Engineer: The binder covers a mostly loop-built surface of a bacterial ferredoxin, where nonpolar side chains lie beside acidic ones.

The target sequence is MAHIITAACIGTKDRSCVDACPVDCIHPYPEGDGQAAYDQAEQLYIDPDTCIDCGACVPVCPVSAIYPDDDLPADMEQFREINAAYYRNR

The starting design, an 89-residue minibinder, is GLRRRREEAKERLVEIVRRRLDERTARFFERKMRAFLAVWEAMSSRGERERLARAHEETLIRIIRRKHGEEAARALRRHIEEVVRVLAQ

Co-folded model of the target and the binder:
């Protein structure tokens, strides 16, 4: 019941999605998590427990990295856990 | 009108946050409230709108708690509740 950030974000981390999110469920970004955390992260991650599934982040991503859970391509299923795990381990 | 009331409410909260906390947090709040309105206006379901308003309210409170602590979050909670009530009309 959340959106998922996938491989196209790796190495890009544009962060337009952060600015579009009304519930601040997309991390890390410099203003909220610090520059070091942002620089070290491989991609940005959506917190599935906070996400309200509004979709506002999808059209603003310049590399089209973000999918709703129920439209996640089969070869990208690992990103469901990759996004969730970030919030369990930080 | 509603547009003007929303702008005035946002300005009031942004100024309170700027004065009591800091400029960076105030600008962040302004951006988040703008994101809220964009999503709010795109929704048609009353139930989804109500959930969005509550989640946005808790989001603003959580940002303060994370950056400035529980006491600061408690002090600003009612200001945040009032602004979100105006925005969510």
């Amino acid at each position: 019941m959340a959106h998922i950030i996938t491989a196209a974000c790796i190495g890009t981390k544009d962060r337009s999605c952060v600015d579009a999110c009304p519930v601040d469920c997309i991390h890390p970004y410099p203003e909220g998590d610090g520059q070091a955390a942002y620089d070290q992260a491989e991609q940005l991650y959506i917190d599935p427990d906070t996400c309200i599934d509004c979709g506002a982040c999808v059209p603003v991503c310049p590399v089209s990295a973000i999918y709703p859970d129920d439209d996640l391509p089969a070869d990208m299923e690992q990103f469901r856990e990759i996004n969730a795990a970030y919030y369990r381990n930080r | 009108g509603l547009r003007r009331r929303r702008e005035e409410a946002k300005e009031r909260l942004v100024e309170i946050v700027r004065r009591r906390l800091d400029e960076r947090t105030a600008r962040f709040f302004e951006r988040k409230m703008r994101a809220f309105l964009a999503v709010w206006e795109a929704m048609s379901s009353r139930g989804e709108r109500e959930r969005l308003a509550r989640a946005h309210e808790e989001t603003l409170i959580r940002i303060i708690r994370r950056k400035h602590g529980e006491e600061a979050a408690r002090a600003l909670r009612r200001h945040i509740e009032e602004v979100v009530r105006v925005l969510a009309q």

Analyst: The binder's second and third helices lie across target Pro22, Val23 and Asp24. Every structure and binding effect here is a model prediction, not an experimental finding.

Engineer: Does K32I+L52M gain or lose affinity compared with the start?

Analyst: It is predicted to lose a great deal. Binder Lys32 normally hydrogen-bonds to the backbone of target Val18 and Cys21 and forms a salt bridge with Asp24, while binder Leu52 rests against target Pro22 and Ile52. The mutant cannot be placed reliably. Isoleucine cannot make lysine's polar contacts, but either mutation could be responsible.

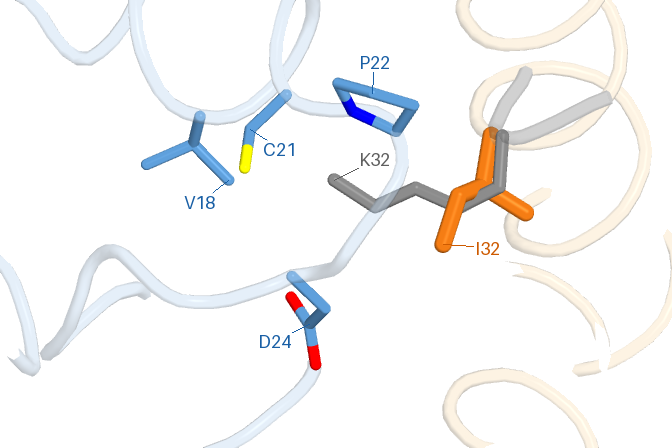
K32I overlaid on the earlier pose near target Val18, Cys21 and Asp24, with the old side chain gray, the new orange and target residues blue. These views use one predicted model apiece and draw its polar contacts as dashes; the text follows the consensus of the predictions, so the two can differ.

Engineer: Is T59F a stronger binder or a weaker one?

Analyst: A much weaker one, as modelled. Binder Thr59, on the third helix, hydrogen-bonds to the backbone of target Val23. Phenylalanine reaches target Tyr29 but has no hydroxyl for that bond, and binder Arg66 trades its salt bridge with target Asp24 for a backbone bond to Gly32. The added packing apparently cannot compensate.

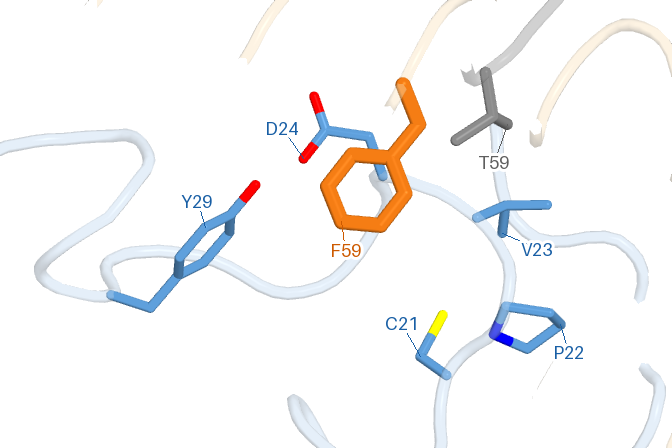
T59F beside target Val23, Asp24 and Tyr29.

Engineer: With F36R, does the binder hold on any differently?

Analyst: Yes, its predicted hold is far poorer. Binder Phe36, on the second helix, only grazes target Pro22, yet arginine leaves no dependable pose. Perhaps the ring supports the binder's own packing.

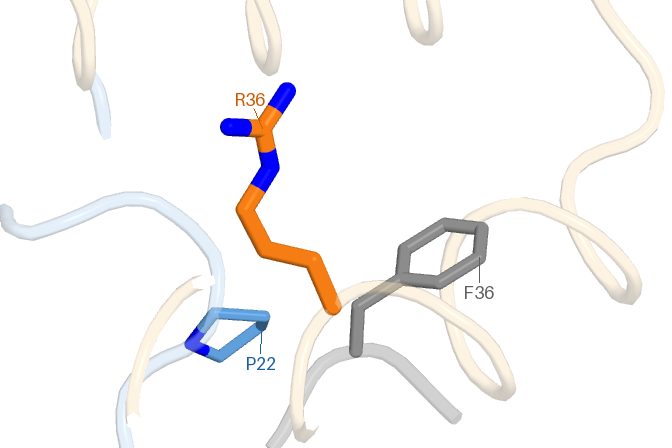
F36R near target Pro22.

Engineer: Does R66M weaken or strengthen binding?

Analyst: Neither; computed binding is about steady. Binder Arg66 gives up its salt bridge with target Asp24, and methionine makes no lasting contact, so that bridge looks dispensable. The start remains the running best.

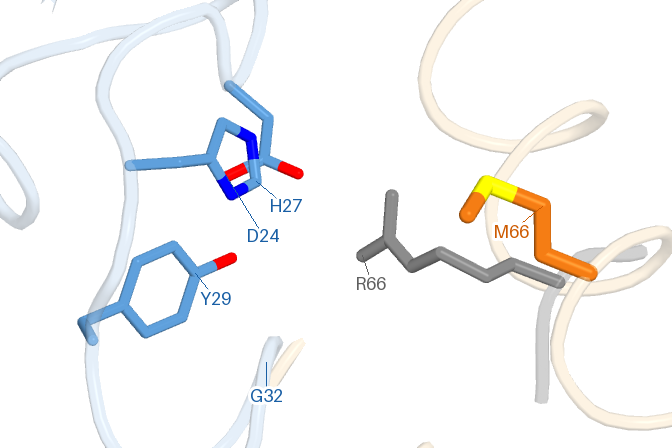
R66M with target Asp24, Tyr29 and Gly32.

Engineer: Is F28Y+A55M+R62L deleterious?

Analyst: Yes, severely, in the prediction. Beforehand, binder Phe28 lies against target Asp24 and Tyr29, binder Ala55 skims target Val23 and Ile52, and binder Arg62 bonds to the Val23 backbone. The mutant has no trustworthy placement, and the blame cannot be divided.

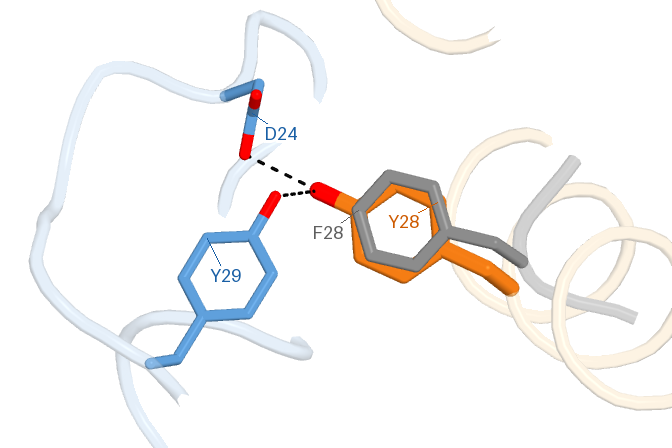
F28Y beside target Asp24 and Tyr29.

Engineer: Does T25L+V39A gain or lose affinity?

Analyst: It loses predicted affinity. Binder Val39 touches target Pro22 and Cys54, whereas the shorter alanine reaches only Pro22. Lost nonpolar packing is a plausible cause, although T25L, without steady target contact before or after, may contribute.

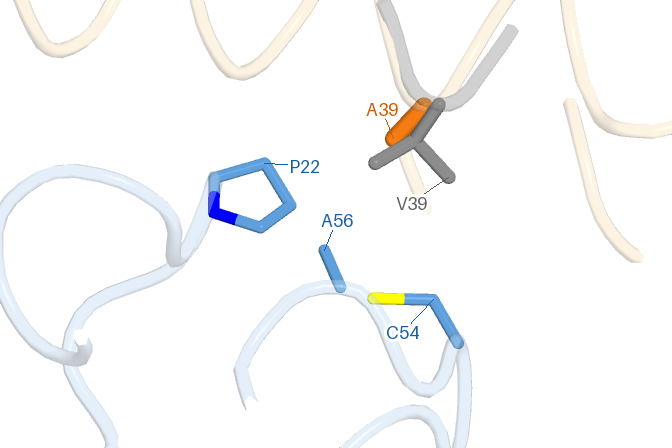
V39A with target Pro22, Cys54 and Ala56.

Engineer: Which describes R20E+R24L, stronger or weaker?

Analyst: Stronger, as modelled, and it becomes the running best. Neither binder position, on the first and second helices respectively, has steady target contact before or after, and binder Arg31 and Arg66 lose their salt bridges to target Asp19 and Asp24. The contacts do not explain the gain.

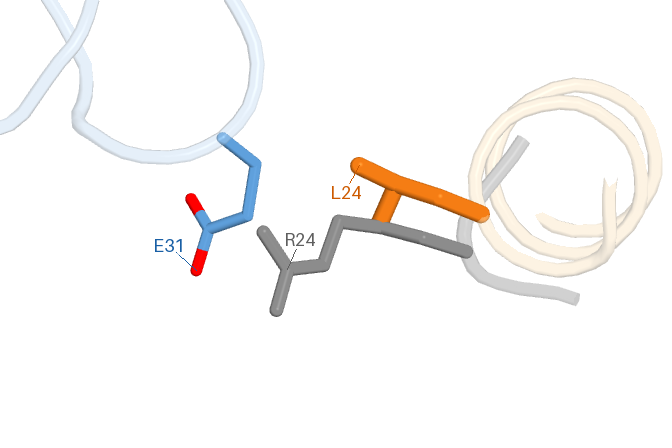
R24L near target Glu31.

Engineer: If we add K32R+T59F to that design, does its hold change?

Analyst: Yes, the predicted hold falls sharply. Binder Arg32 keeps lysine's backbone bonds but shifts its packing from target Asp24 to Val18 and Asp19. Binder positions 59 and 62 both lose their bonds to target Val23. T59F is damaging alone, so arginine need not be at fault.

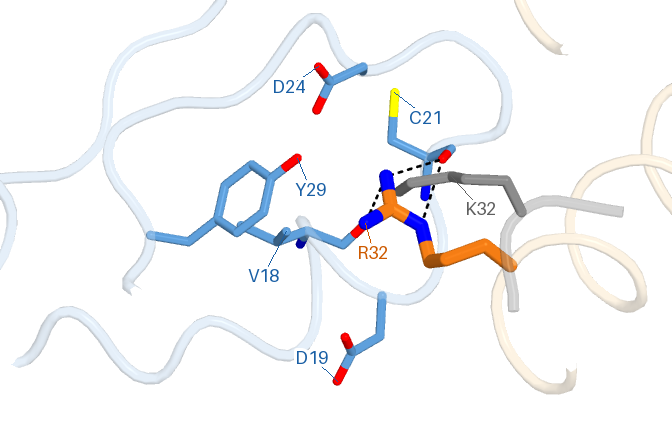
K32R among target Val18, Asp19, Cys21 and Asp24.

Engineer: Does K32A+F36L+L52W weaken or strengthen binding?

Analyst: It greatly weakens computed binding, leaving no credible complex. Alanine cannot make binder Lys32's bonds to the target backbone, while binder positions 36 and 52, both near target Pro22, change size. Any of these could matter.

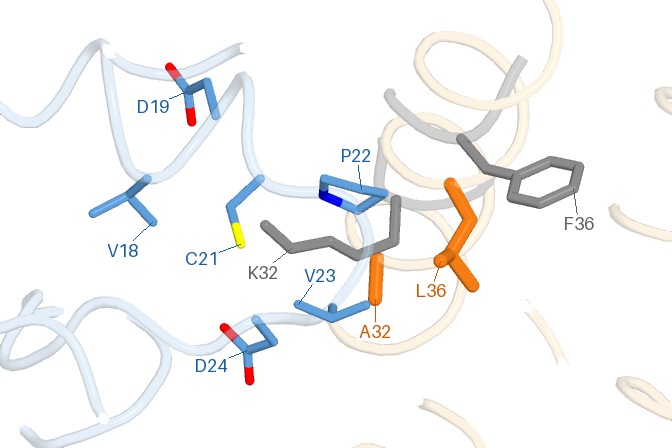
K32A+F36L overlaid on the earlier pose near target Val18, Cys21 and Pro22.

Engineer: Is A35L+T59F deleterious to binding?

Analyst: Yes, it is expected to be very harmful, and its position on the target is uncertain. Binder Ala35 sits against target Ala20 and Pro22, where leucine might not fit. But the mutant also lacks the threonine hydroxyl that bonds to target Val23, so A35L cannot be judged separately.

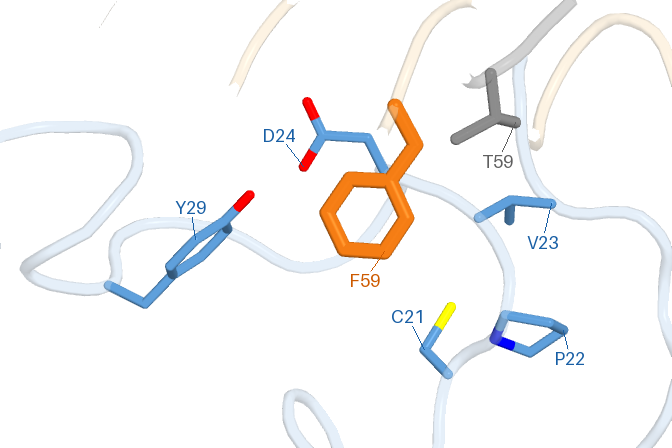
T59F near target Pro22, Val23 and Asp24.

Engineer: Does H56L+R62N+R66D gain or lose affinity against the running best?

Analyst: Neither; predicted affinity is roughly conserved, and the mutant is not kept. Binder His56 and Arg62 give up backbone bonds to target Pro22 and Val23, with leucine just brushing Pro22. Replacing binder Arg66 removes a positive charge near target Arg90. Perhaps those bonds matter little, or reduced repulsion offsets their loss.

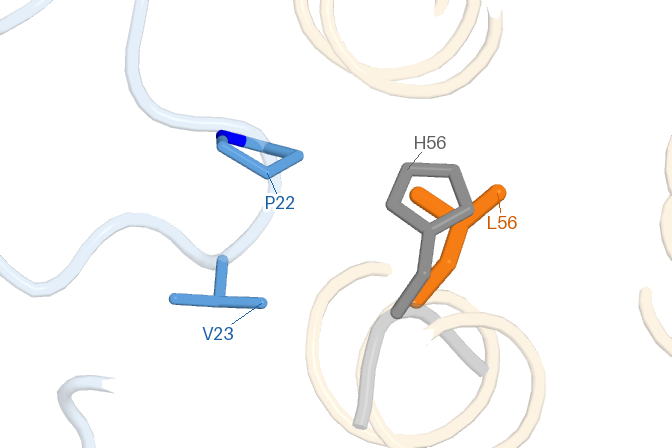
H56L beside target Pro22 and Val23.

Engineer: Which better describes L52M alone, a stronger binder or a weaker one?

Analyst: A far weaker one, by prediction. Methionine touches target Pro22 and Ile52 just as binder Leu52 does, and binder Lys32 even gains a salt bridge with target Asp24. The contacts leave the loss unexplained, though leucine's branched shape may fit better than a flexible chain. This mutation could also account for the result with K32I+L52M.

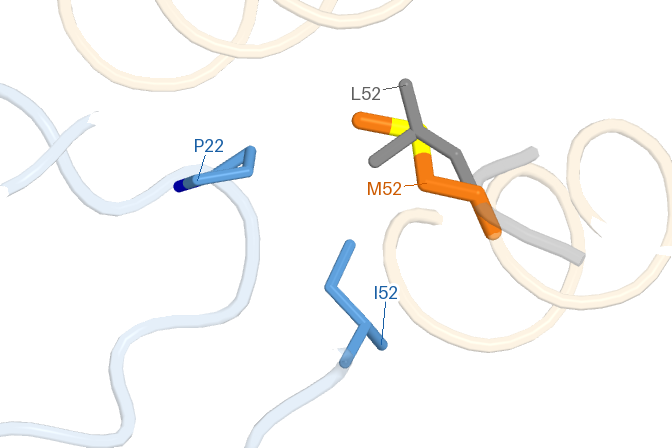
L52M with target Pro22 and Ile52.

Engineer: If we swap in L52F, does the binder hold on any differently?

Analyst: Yes, its modelled hold drops steeply. The ring keeps leucine's two partners, and salt bridges appear from binder Arg31 to target Asp19 and from binder Lys32 and Arg66 to target Asp24. Again the contacts offer no cause. The likely lesson is that this spot needs a particular shape as well as nonpolar character.

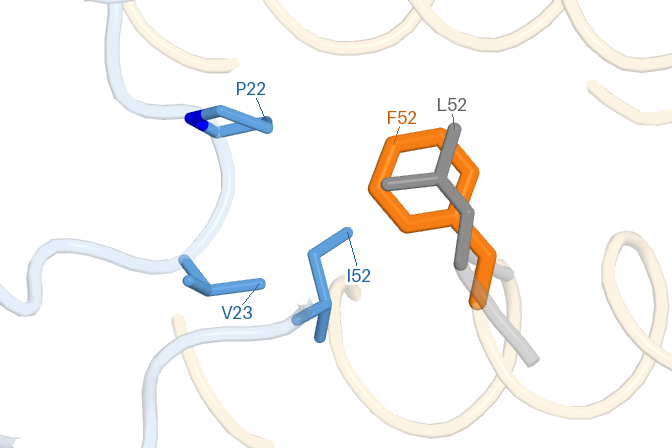
L52F among target Pro22, Val23 and Ile52.

Engineer: Does H56K+T59Y weaken or strengthen binding?

Analyst: It weakens predicted binding greatly, with no reliable pose. Binder His56 and Thr59 ordinarily bond to the backbone of target Pro22 and Val23. Tyrosine may be too bulky at 59, as phenylalanine seems to be, but the lysine could contribute too.

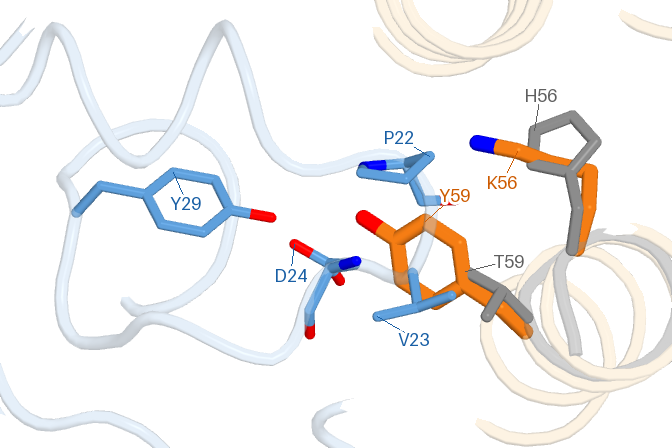
H56K+T59Y overlaid on the earlier pose near target Pro22, Val23 and Asp24.

Engineer: Is V39L+H56Y+T59I deleterious?

Analyst: Yes, the computed loss is large, and no convincing complex emerges. All three binder side chains grow around target Pro22 and Val23, and isoleucine lacks threonine's hydroxyl. Crowding and lost hydrogen bonding are both plausible, with no single mutation isolated.

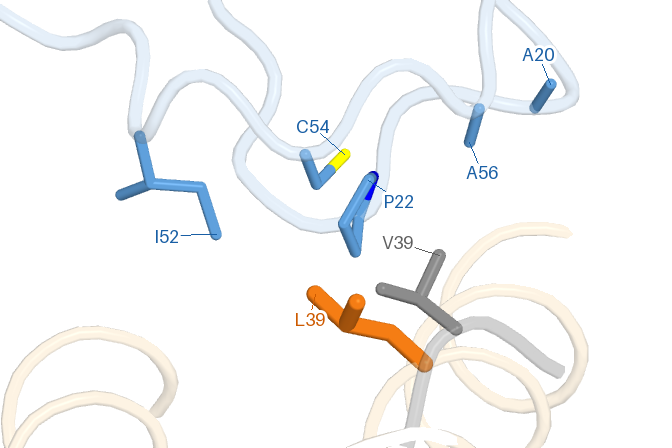
V39L near target Pro22, Ile52 and Cys54.

Engineer: Does L37V+K67R+V86I gain or lose affinity?

Analyst: It gains predicted affinity and becomes the running best. Binder Lys67 bonds to the backbone of target Glu31, whereas arginine only skims Glu31 and Gly32, and binder Lys32 stops resting against target Asp24. Binder positions 37 and 86, on the second and fourth helices, make no lasting target contact. The contacts do not account for the gain, which might come from packing within the binder.

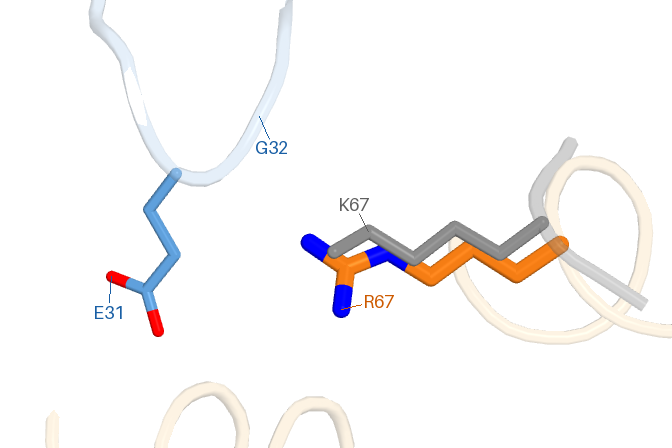
K67R beside target Glu31 and Gly32.

Engineer: Is A55R stronger or weaker than that running best?

Analyst: Neither; it is modelled to bind about equally, and is not carried forward. Where binder Ala55 grazes target Val23 and Ile52, arginine lies against Ile52 and bonds to the backbone of target Thr50. The cost of fixing a long side chain in place may cancel the added contacts.

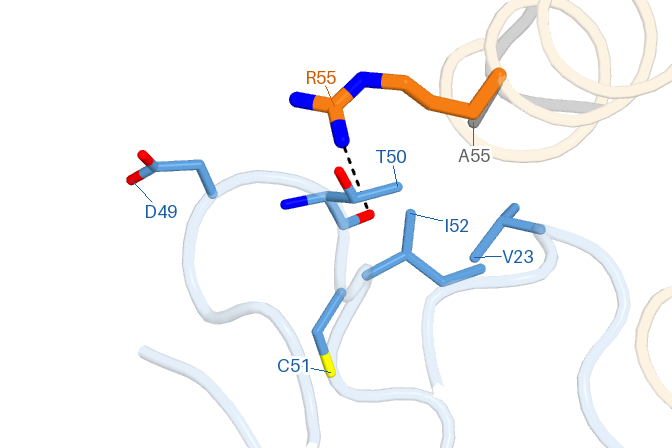
A55R with target Val23, Thr50 and Ile52.

Engineer: With I63W, does the hold on the target change?

Analyst: Yes, it is predicted to hold on better. Binder Ile63, on the third helix, hardly reaches target Asp24, while tryptophan rests on target Gly32. Binder Arg67 also gains a bond to the Gly32 backbone, and binder Thr59 gains packing against target Asp24. Glycine leaves its backbone exposed, which may suit a broad, flat ring.

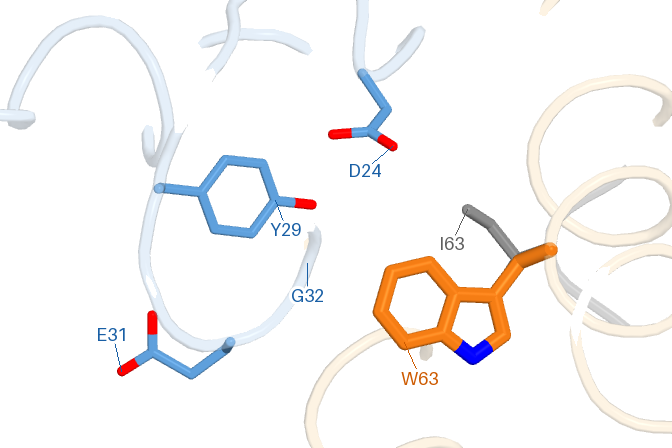
I63W near target Asp24, Tyr29, Glu31 and Gly32.

Engineer: Which design is best overall?

Analyst: The one carrying R20E+R24L+L37V+I63W+K67R+V86I, predicted to bind far better than the start. Its interface is modelled with confidence, and binder Leu24 now lies against target Glu31.

Its sequence is GLRRRREEAKERLVEIVRRELDELTARFFERKMRAFVAVWEAMSSRGERERLARAHEETLIRWIRRRHGEEAARALRRHIEEVVRILAQ

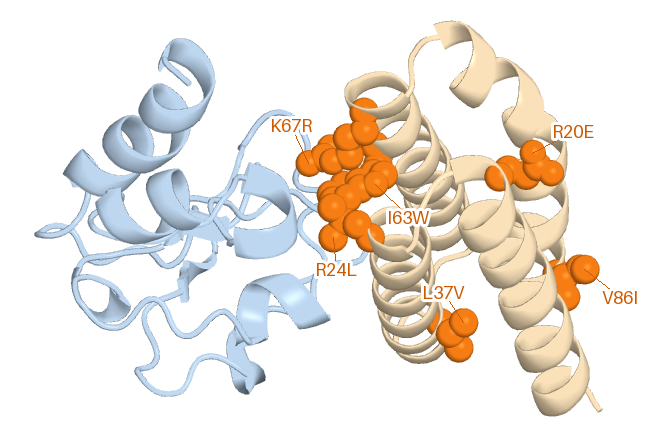
The whole final complex, with the target pale blue, the binder pale orange and the side chains that differ from the start as orange spheres.

Engineer: What does this target want from a binder?

Analyst: The predictions favor closely fitted nonpolar side chains around target Pro22, supplied by binder Ala35, Val39 and especially Leu52, with Phe36 nearby. They favor keeping hydrogen bonds to the target backbone, from binder Lys32 to Val18 and Cys21 and from the small binder Thr59 to Val23, although Lys32 is never changed alone. At the edge they favor binder Trp63 against target Gly32. R20E+R24L and L37V+K67R+V86I help as groups, for unclear reasons.

They argue against aromatic rings at binder position 59, methionine or phenylalanine at 52 and arginine at 36, and less certainly against resizing Val39. Binder positions 55, 56, 62 and 66 tolerate some changes. Despite the target's acidic residues, extra salt bridges are a poor guide to predicted binding.